The target was an HPr domain-containing protein from Vibrio.

Target sequence: MKTIDITVRAEDGLHARPAAALVKICSKMNSDIRIENGEKSCNAKSMMGVLKLGVKKGTVIRLTVDGGDEDINFTELTSKFDSLVNAL

Starting nanobody, numbered sequentially along the chain: EVQLVESGGGLVQPGGSLRLSCAASGRTFSTYFMGWYRQAPGKGRELVAGINVRYGKTGYADSVKGRFTISRDNAKNTLYLQMNSLRPEDTAVYYCAFLIEEDGGEYPVFEDYWGQGTLVTVSS

The two are predicted to dock like this:
Amino acid sequence: MKTIDITVRAEDGLHARPAAALVKICSKMNSDIRIENGEKSCNAKSMMGVLKLGVKKGTVIRLTVDGGDEDINFTELTSKFDSLVNAL
Amino acid sequence: EVQLVESGGGLVQPGGSLRLSCAASGRTFSTYFMGWYRQAPGKGRELVAGINVRYGKTGYADSVKGRFTISRDNAKNTLYLQMNSLRPEDTAVYYCAFLIEEDGGEYPVFEDYWGQGTLVTVSS
């Protein structure tokens, strides 16, 4: 199991566009993937789950990748999630 | 335009080694992720090794861990894959891909750029 805390800096948070991109990436992976916002959590492969988290600018989320090819899935996901929500 | 060109594929016996290279050329770019994917006949493309550029972390699929080593030459924007102890199931077309920052107007966007692939055949 691999875990990272990420601060979301995007002005609109994890809204529909980046949420859909995230769900698409996660759905191809053979790992269990969860996103936590405080006490809320979701399966990162569920569009409704991700949207219901209420991730806003400044939110610290916890991303967890567990099982399967977790090493490479964690490496890819953390890179692409950062690009989706922390545009530089 | 950014172009990625893979090289180093070929025919090798089981237990052999190959080193793949992916050279990036064209305009200046920033990248966040570099990876090697492979696609066997009739199968989907699978990520086998990658580098998270921001944190400098590498990751491997379980099927290649301990046998494949990803590395890069930062000065040349070149990505490598050292493939040791090759098996017939490693037979595939290998593609490199870079996640590259584009100018999206008000905010940057990121696009995957792909090479054309290099064939690796592992057969006795």

Nothing here was measured; every structure and every effect on binding was computed.

## Candidate 1: F110Y/D112E

With F110Y/D112E installed in CDR3, the nanobody was predicted to be a better binder than the starting design. F110 had rested against target S83 and A87, whereas the tyrosine lay against D82 and S83. The glutamate, one carbon longer than aspartate, kept the salt bridge to target K80.

Other binder residues adjusted too. Y37 gained a hydrogen bond to target K80, F33 traded target T75 and E76 for K80, and L99 reached target S83, while R54 lost its packing against target D82 but kept the salt bridge. Fuller engagement of K80 may explain the gain, though I can't credit either change alone. This became the current lead.

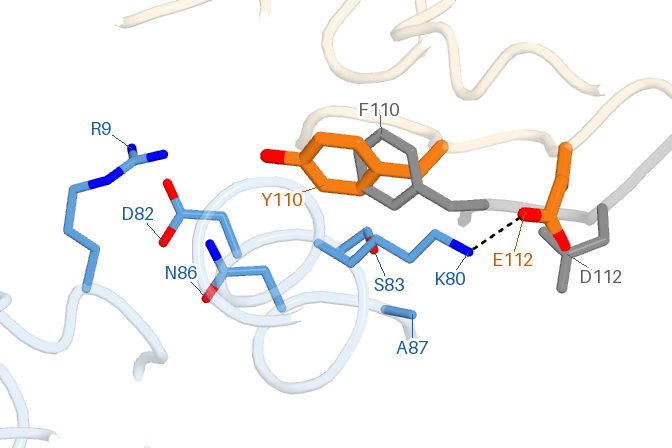
F110Y/D112E near target K80, D82, S83 and A87, with old side chains in gray, new ones in orange and target residues in blue. The close-ups each come from a single predicted structure, whose polar contacts are dashed; a bond that most other predictions lack is treated as absent in the text.

## Candidate 2: G59V/Y107K

I'd call G59V/Y107K a heavy loser for predicted binding, compared with the current lead. In CDR2, G59 had only grazed target D71, I72 and T75, and valine pressed against all three. In CDR3, Y107 had leaned on target E11, but lysine found no lasting partner despite its complementary charge.

Elsewhere, binder F33 and Y37 picked up target E76, but N52 lost its hydrogen bond to target T78 and its packing on S79, and Y55 left target I4. My inference is that the valine nudged CDR2 out of place.

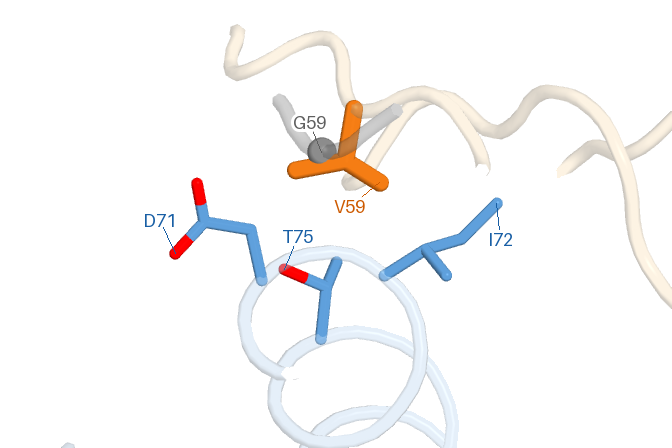
G59V beside target D71, I72 and T75.

## Candidate 3: G50Q/G59L

In the G50Q/G59L variant, the modelled bond with the target was far weaker than in the current lead. Both CDR2 glycines had skimmed target I72 and T75, with G59 also near D71. The variant could not be placed reliably, so I have no new contacts to describe. Glycine lets a helix approach very closely, and two sizeable side chains may have prevented that.

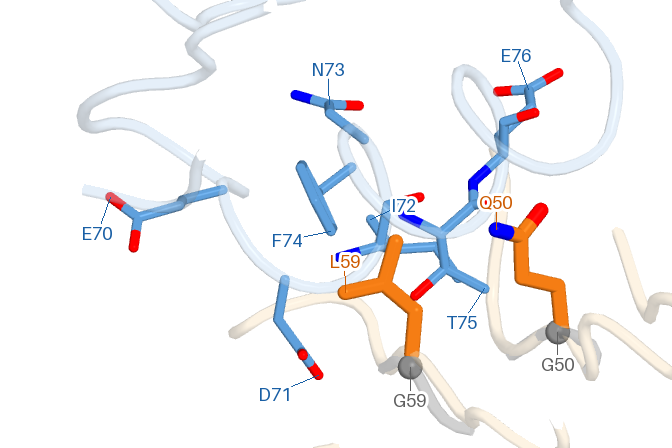
G50Q/G59L laid onto the earlier design's pose, near target D71, I72, T75 and E76.

## Candidate 4: G50P/T58Q

The prediction was that G50P/T58Q would render the binder much less potent than the current lead. G50 had sat lightly against target I72 and T75, and T58, also in CDR2, against D71 and T75. No convincing complex emerged afterwards. Proline restricts the backbone and removes an amide hydrogen, so it may have distorted the strand, although the longer glutamine could also have contributed.

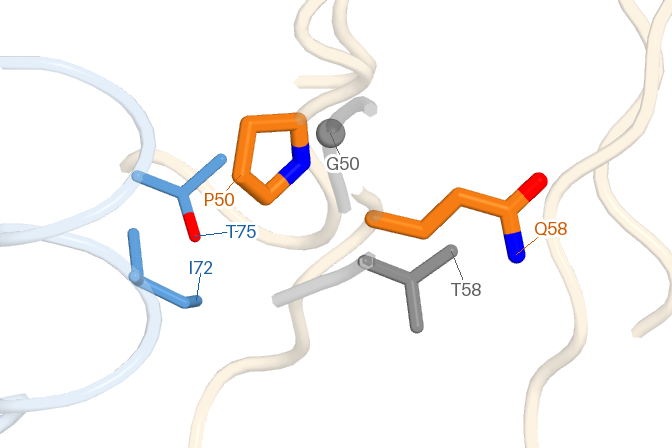
G50P/T58Q with target I72 and T75.

## Candidate 5: G50R/L99K

If G50R/L99K were made, binding would be expected to suffer severely. Arginine replaced the glycine facing target I72 and T75, while lysine replaced a CDR3 leucine that had nestled against target K80 and S83. The resulting binding mode was uncertain. Crowding at position 50 and repulsion between the new lysine and target K80 were both plausible causes.

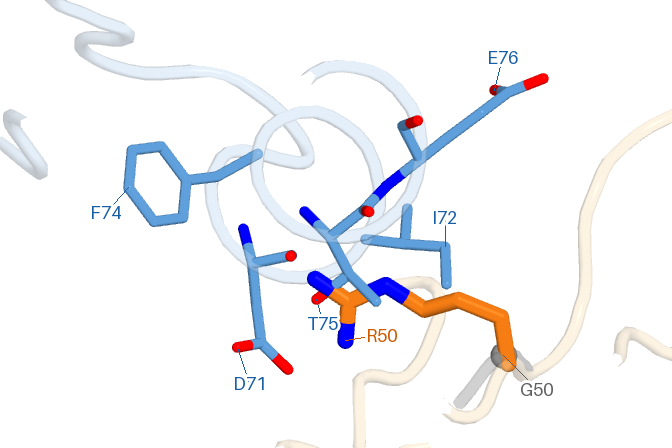
G50R superimposed on the earlier design's pose, near target I72, T75 and E76.

## Candidate 6: T58H/G59I

Judged against the current lead, T58H/G59I conferred greatly diminished predicted binding. These CDR2 neighbours had made only glancing contact with target D71 and T75, and G59 with I72 as well. With both enlarged, the nanobody had no dependable position on the target. Isoleucine branches close to the backbone, as valine does, and I suspect it met the same shortage of room.

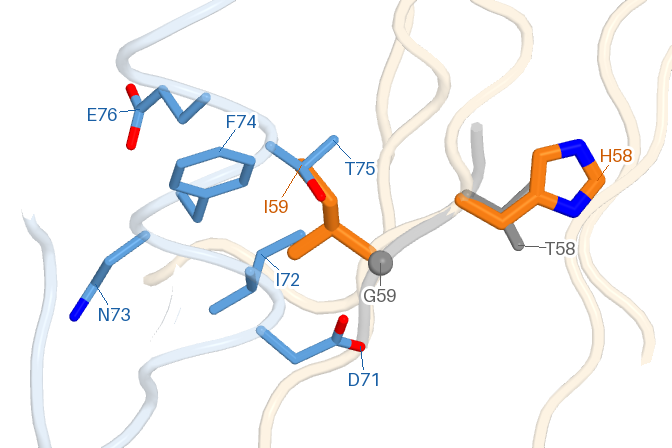
T58H/G59I laid onto the earlier design's pose, beside target D71, I72 and T75.

## Candidate 7: G59R

With G59R installed, the nanobody was predicted to be a far inferior binder to the current lead. The glycine's light touch on target D71, I72 and T75 gave way to no trustworthy arrangement. You might have expected arginine to pair with D71, but its bulk seemed to matter more than its charge. Here, replacing G59 was enough by itself to cause the loss.

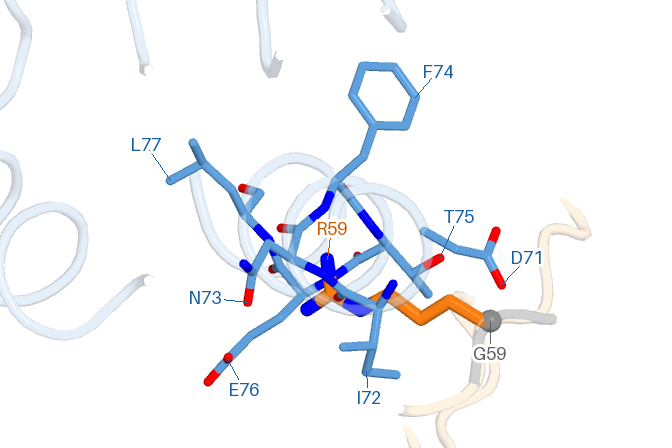
G59R overlaid on the earlier design's pose, among target D71, I72, T75 and E76.

## Candidate 8: I51L/E112W

I'd call I51L/E112W a loser by a wide margin for computed binding. I51 in CDR2 had only brushed target T75 and S79, while E112 had supplied the salt bridge to target K80. The variant's placement was too doubtful to interpret. Tryptophan cannot replace that negative charge, which offered one explanation, but the effect of reshaping position 51 was not isolated.

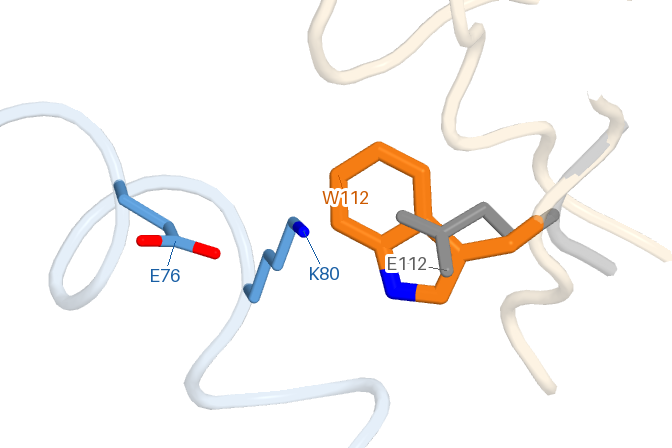
E112W laid onto the earlier design's pose, with target E76 and K80.

## Candidate 9: N52Y/Y107N

In the N52Y/Y107N variant, the predicted hold on the target was much weaker than in the current lead. N52 in CDR2 had hydrogen-bonded to target T78 and S79, and Y107 had touched target E11. No clear bound arrangement remained. A compact amide suited those two helix hydroxyls, and a tyrosine ring was probably too large to take its place.

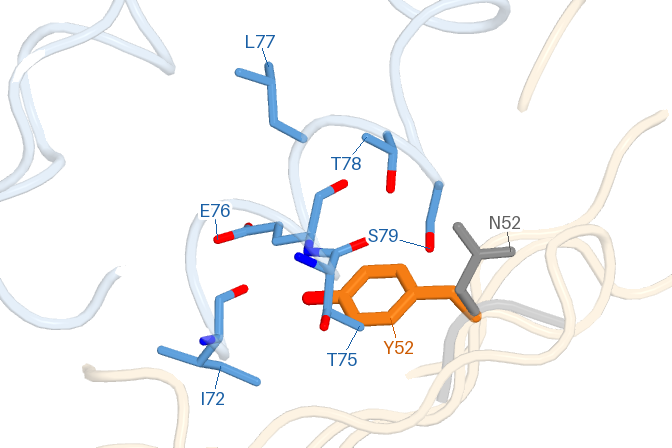
N52Y superimposed on the earlier design's pose, near target T75, T78 and S79.

## Candidate 10: N52S

N52S looked likely, in the prediction, to leave the binder far less potent than the current lead. Serine kept the hydrogen bond to target S79, but lost both the packing against that residue and the hydrogen bond to T78. New contacts from binder F33 to target E76 and from binder Y55 to target T78 did not compensate. Being polar was apparently insufficient without asparagine's reach.

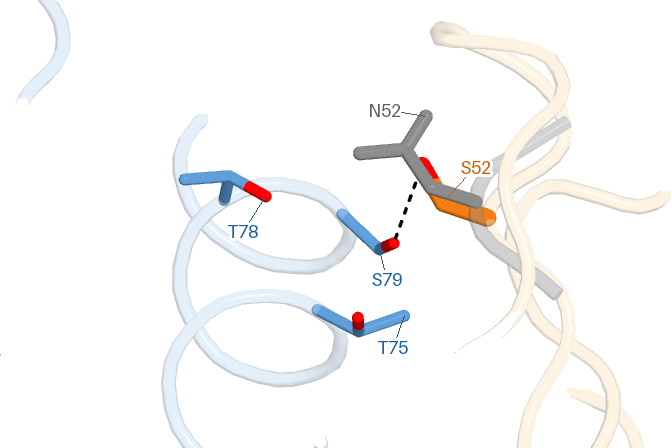
N52S beside target T75, T78 and S79.

## Candidate 11: Y107E/E112N

If Y107E/E112N were made, the computation suggested, binding would be badly compromised. The first of these CDR3 changes put an acid where tyrosine had met target E11, and the second removed the charge that had paired with target K80. Either could have hurt electrostatically, but without a credible model of the complex that remained an inference.

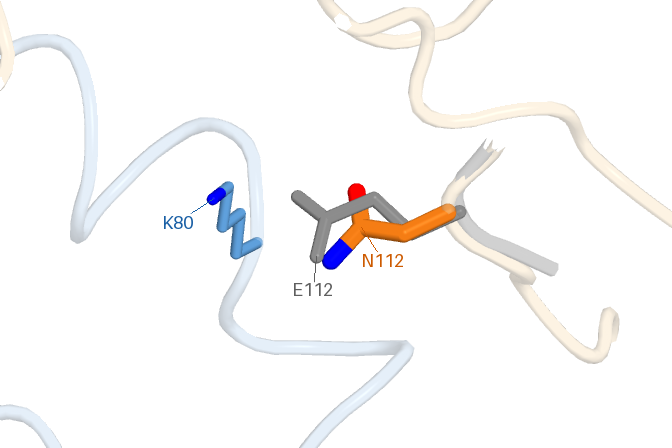
E112N laid onto the earlier design's pose, next to target K80.

## Candidate 12: G59T

Judged against the current lead, G59T conferred sharply reduced binding in the model. Threonine was a modest addition opposite target D71, I72 and T75, and it offered a hydroxyl, yet the nanobody found no well-defined seat. Hydrophobic, charged and now small polar replacements had all appeared in much poorer candidates. That pointed to a need for glycine's tiny size or its backbone freedom.

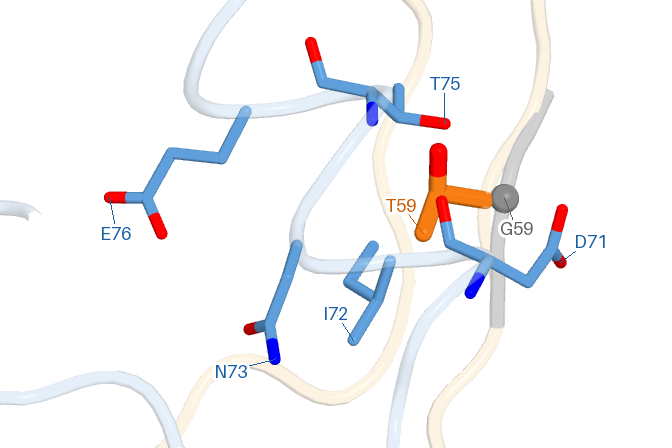
G59T overlaid on the earlier design's pose, near target D71, I72 and T75.

## Candidate 13: T58S/Y107H

With T58S/Y107H installed, the nanobody came out as a superior binder in the prediction. Serine, lacking threonine's methyl group, kept the same faint contact with target D71 and T75. Histidine gave up the tyrosine's contact with target E11 and gained no stable replacement. The contacts did not explain the improvement, though they suggested that touching E11 was dispensable. Both changes were carried forward into the current lead.

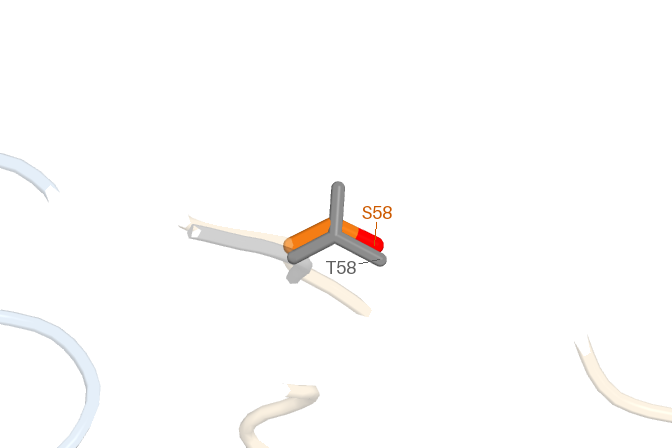
T58S, with no target residue close enough to be drawn.

## Candidate 14: I51N/R54Y

I'd call I51N/R54Y a major loser for predicted binding against this new lead. In CDR2, I51 had scarcely reached target T75 and S79, while R54 had formed a salt bridge with target D82. The variant's contacts could not be established. Tyrosine removed the positive charge, and asparagine may have disturbed hydrophobic packing within the nanobody, so I can't assign the blame to just one.

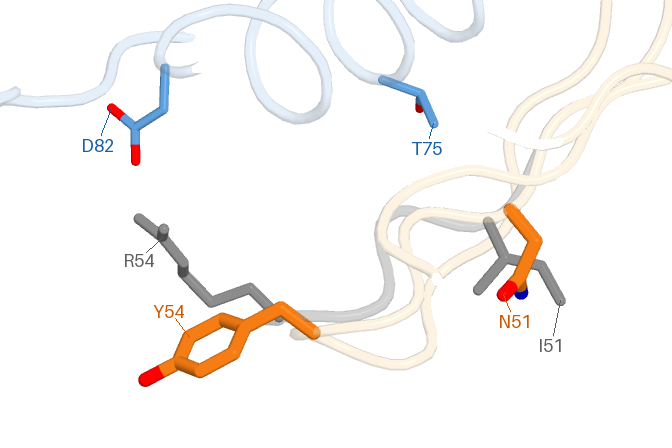
I51N/R54Y with target T75 and D82.

## Candidate 15: N52F

In the N52F variant, the computed bond with the target was far weaker than in the current lead. Phenylalanine's side chain could make neither of asparagine's hydrogen bonds to target T78 and S79, and no reliable complex was found. Taken with serine and tyrosine, it suggested that this site demanded both a particular size and hydrogen-bonding ability.

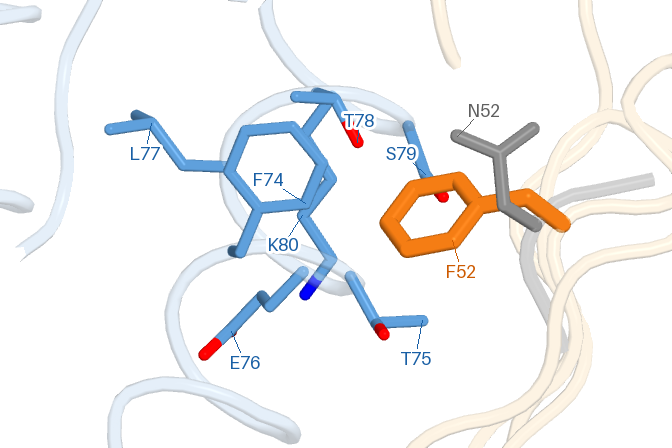
N52F laid onto the earlier design's pose, beside target T75, T78 and S79.

## Candidate 16: N52S/Y110N

N52S/Y110N was expected to render the binder much less potent than the current lead. Serine again held only the hydrogen bond to target S79. N110 lost the tyrosine's contact with target D82, but stayed against S83 and hydrogen-bonded to its side chain and backbone. Binder Y32 gained target S83, Y37 bonded to target E76, and F33 shifted from target K80 to T75. Since N52S alone had been so costly, I read this as extra hydrogen bonds elsewhere failing to rescue it.

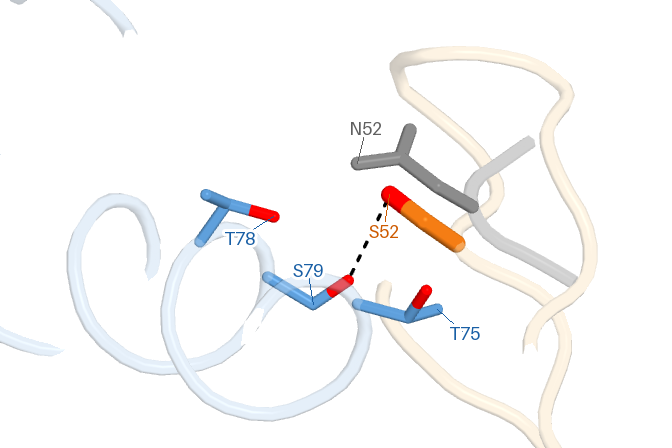
N52S with target T75, T78 and S79.

## Candidate 17: R54K

If R54K were made, predicted binding would be essentially untouched. Arginine's salt bridge to target D82 disappeared, and lysine formed no persistent contact. That particular bridge therefore seemed unnecessary, although keeping a positive charge near the acid may still have helped. The current lead retained R54.

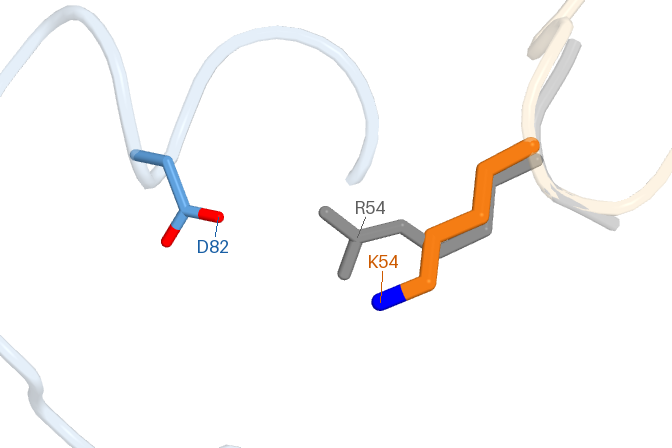
R54K beside target D82.

## Candidate 18: L99N

Judged against the current lead, L99N conferred improved predicted binding. The CDR3 leucine had packed against target K80, which asparagine only grazed. The new contacts appeared in CDR1, where binder Y32 settled against target S79 and K80 and hydrogen-bonded to S83. Meanwhile, binder Y110 lost its contact with target D82.

My inference is that the smaller, more polar residue let Y32 approach the helix, so a change could help by making way for a neighbour. L99N joined the current lead.

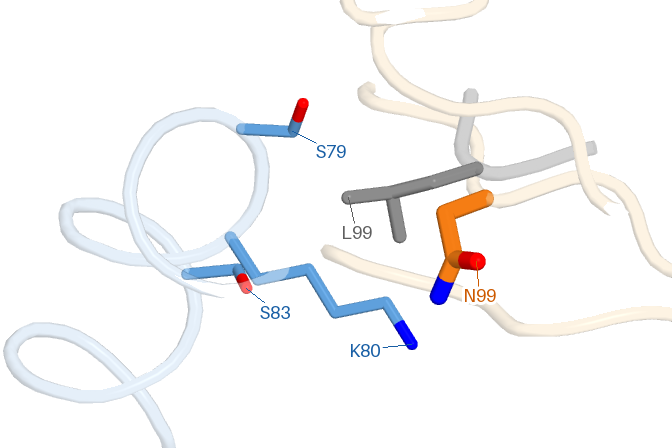
L99N near target S79, K80 and S83.

## Candidate 19: I51D/Y55W

With I51D/Y55W installed in CDR2, the nanobody was predicted to be an inferior binder to the current lead. Aspartate lost isoleucine's marginal contact with target T75 and S79, while tryptophan lay against target I4 just as tyrosine had. The larger ring found no new partner, and a charge at the usually inward-facing position 51 may have unsettled the loop. Neither change was kept.

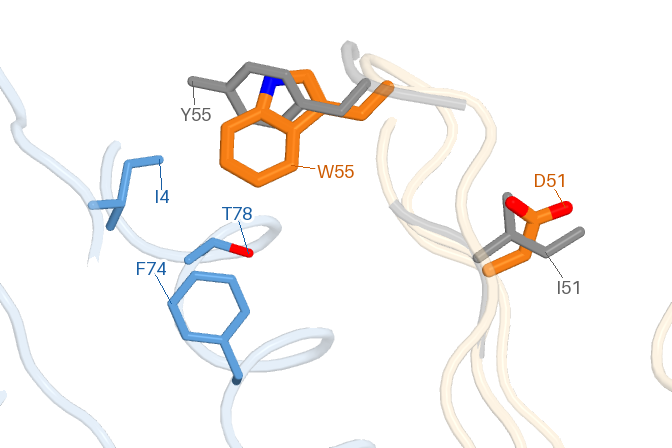
I51D/Y55W with target I4, F74 and T78.

## The final design

The best design was candidate 18, which carried T58S/L99N/Y107H/F110Y/D112E. It was predicted to bind far better than the starting nanobody, and its interface was modelled with confidence.

Final sequence: EVQLVESGGGLVQPGGSLRLSCAASGRTFSTYFMGWYRQAPGKGRELVAGINVRYGKSGYADSVKGRFTISRDNAKNTLYLQMNSLRPEDTAVYYCAFNIEEDGGEHPVYEEYWGQGTLVTVSS

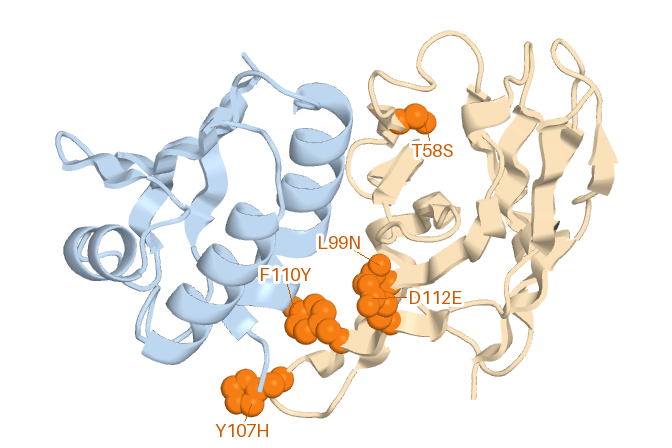
The whole final complex, with the target in pale blue, the binder in pale orange and the side chains that differ from the start as orange spheres.

So what did this target want? The predictions favored a binder fitted closely to the helical surface from target D71 to N86. Target K80 was a focal point, meeting the acid of binder E112, the hydroxyl of Y37 and the rings of Y32 and F33. Aromatic side chains also covered the surrounding surface, with binder F33 on target T75, E76 and S79, Y32 on S79 and S83, and Y110 on S83 and N86. At binder position 99, asparagine was preferred to leucine.

Toward the start of the helix, binder L47 lay against target I72 and E76, while binder K65 and Y60 held target D71 through a salt bridge and a backbone hydrogen bond. These were never varied, nor were Y32, F33 and Y37, so their importance was inferred from contacts alone.

In CDR2, the predictions favored asparagine at 52 to bridge target T78 and S79, and glycine at 59. Position 54 accepted either arginine or lysine, and an aromatic ring at 55 covered target I4. The clearest things to avoid were adding a side chain at 59 and shortening or enlarging N52. On the less direct evidence of paired changes, the predictions also favored keeping glycine at 50, isoleucine at 51 and a negative charge at 112.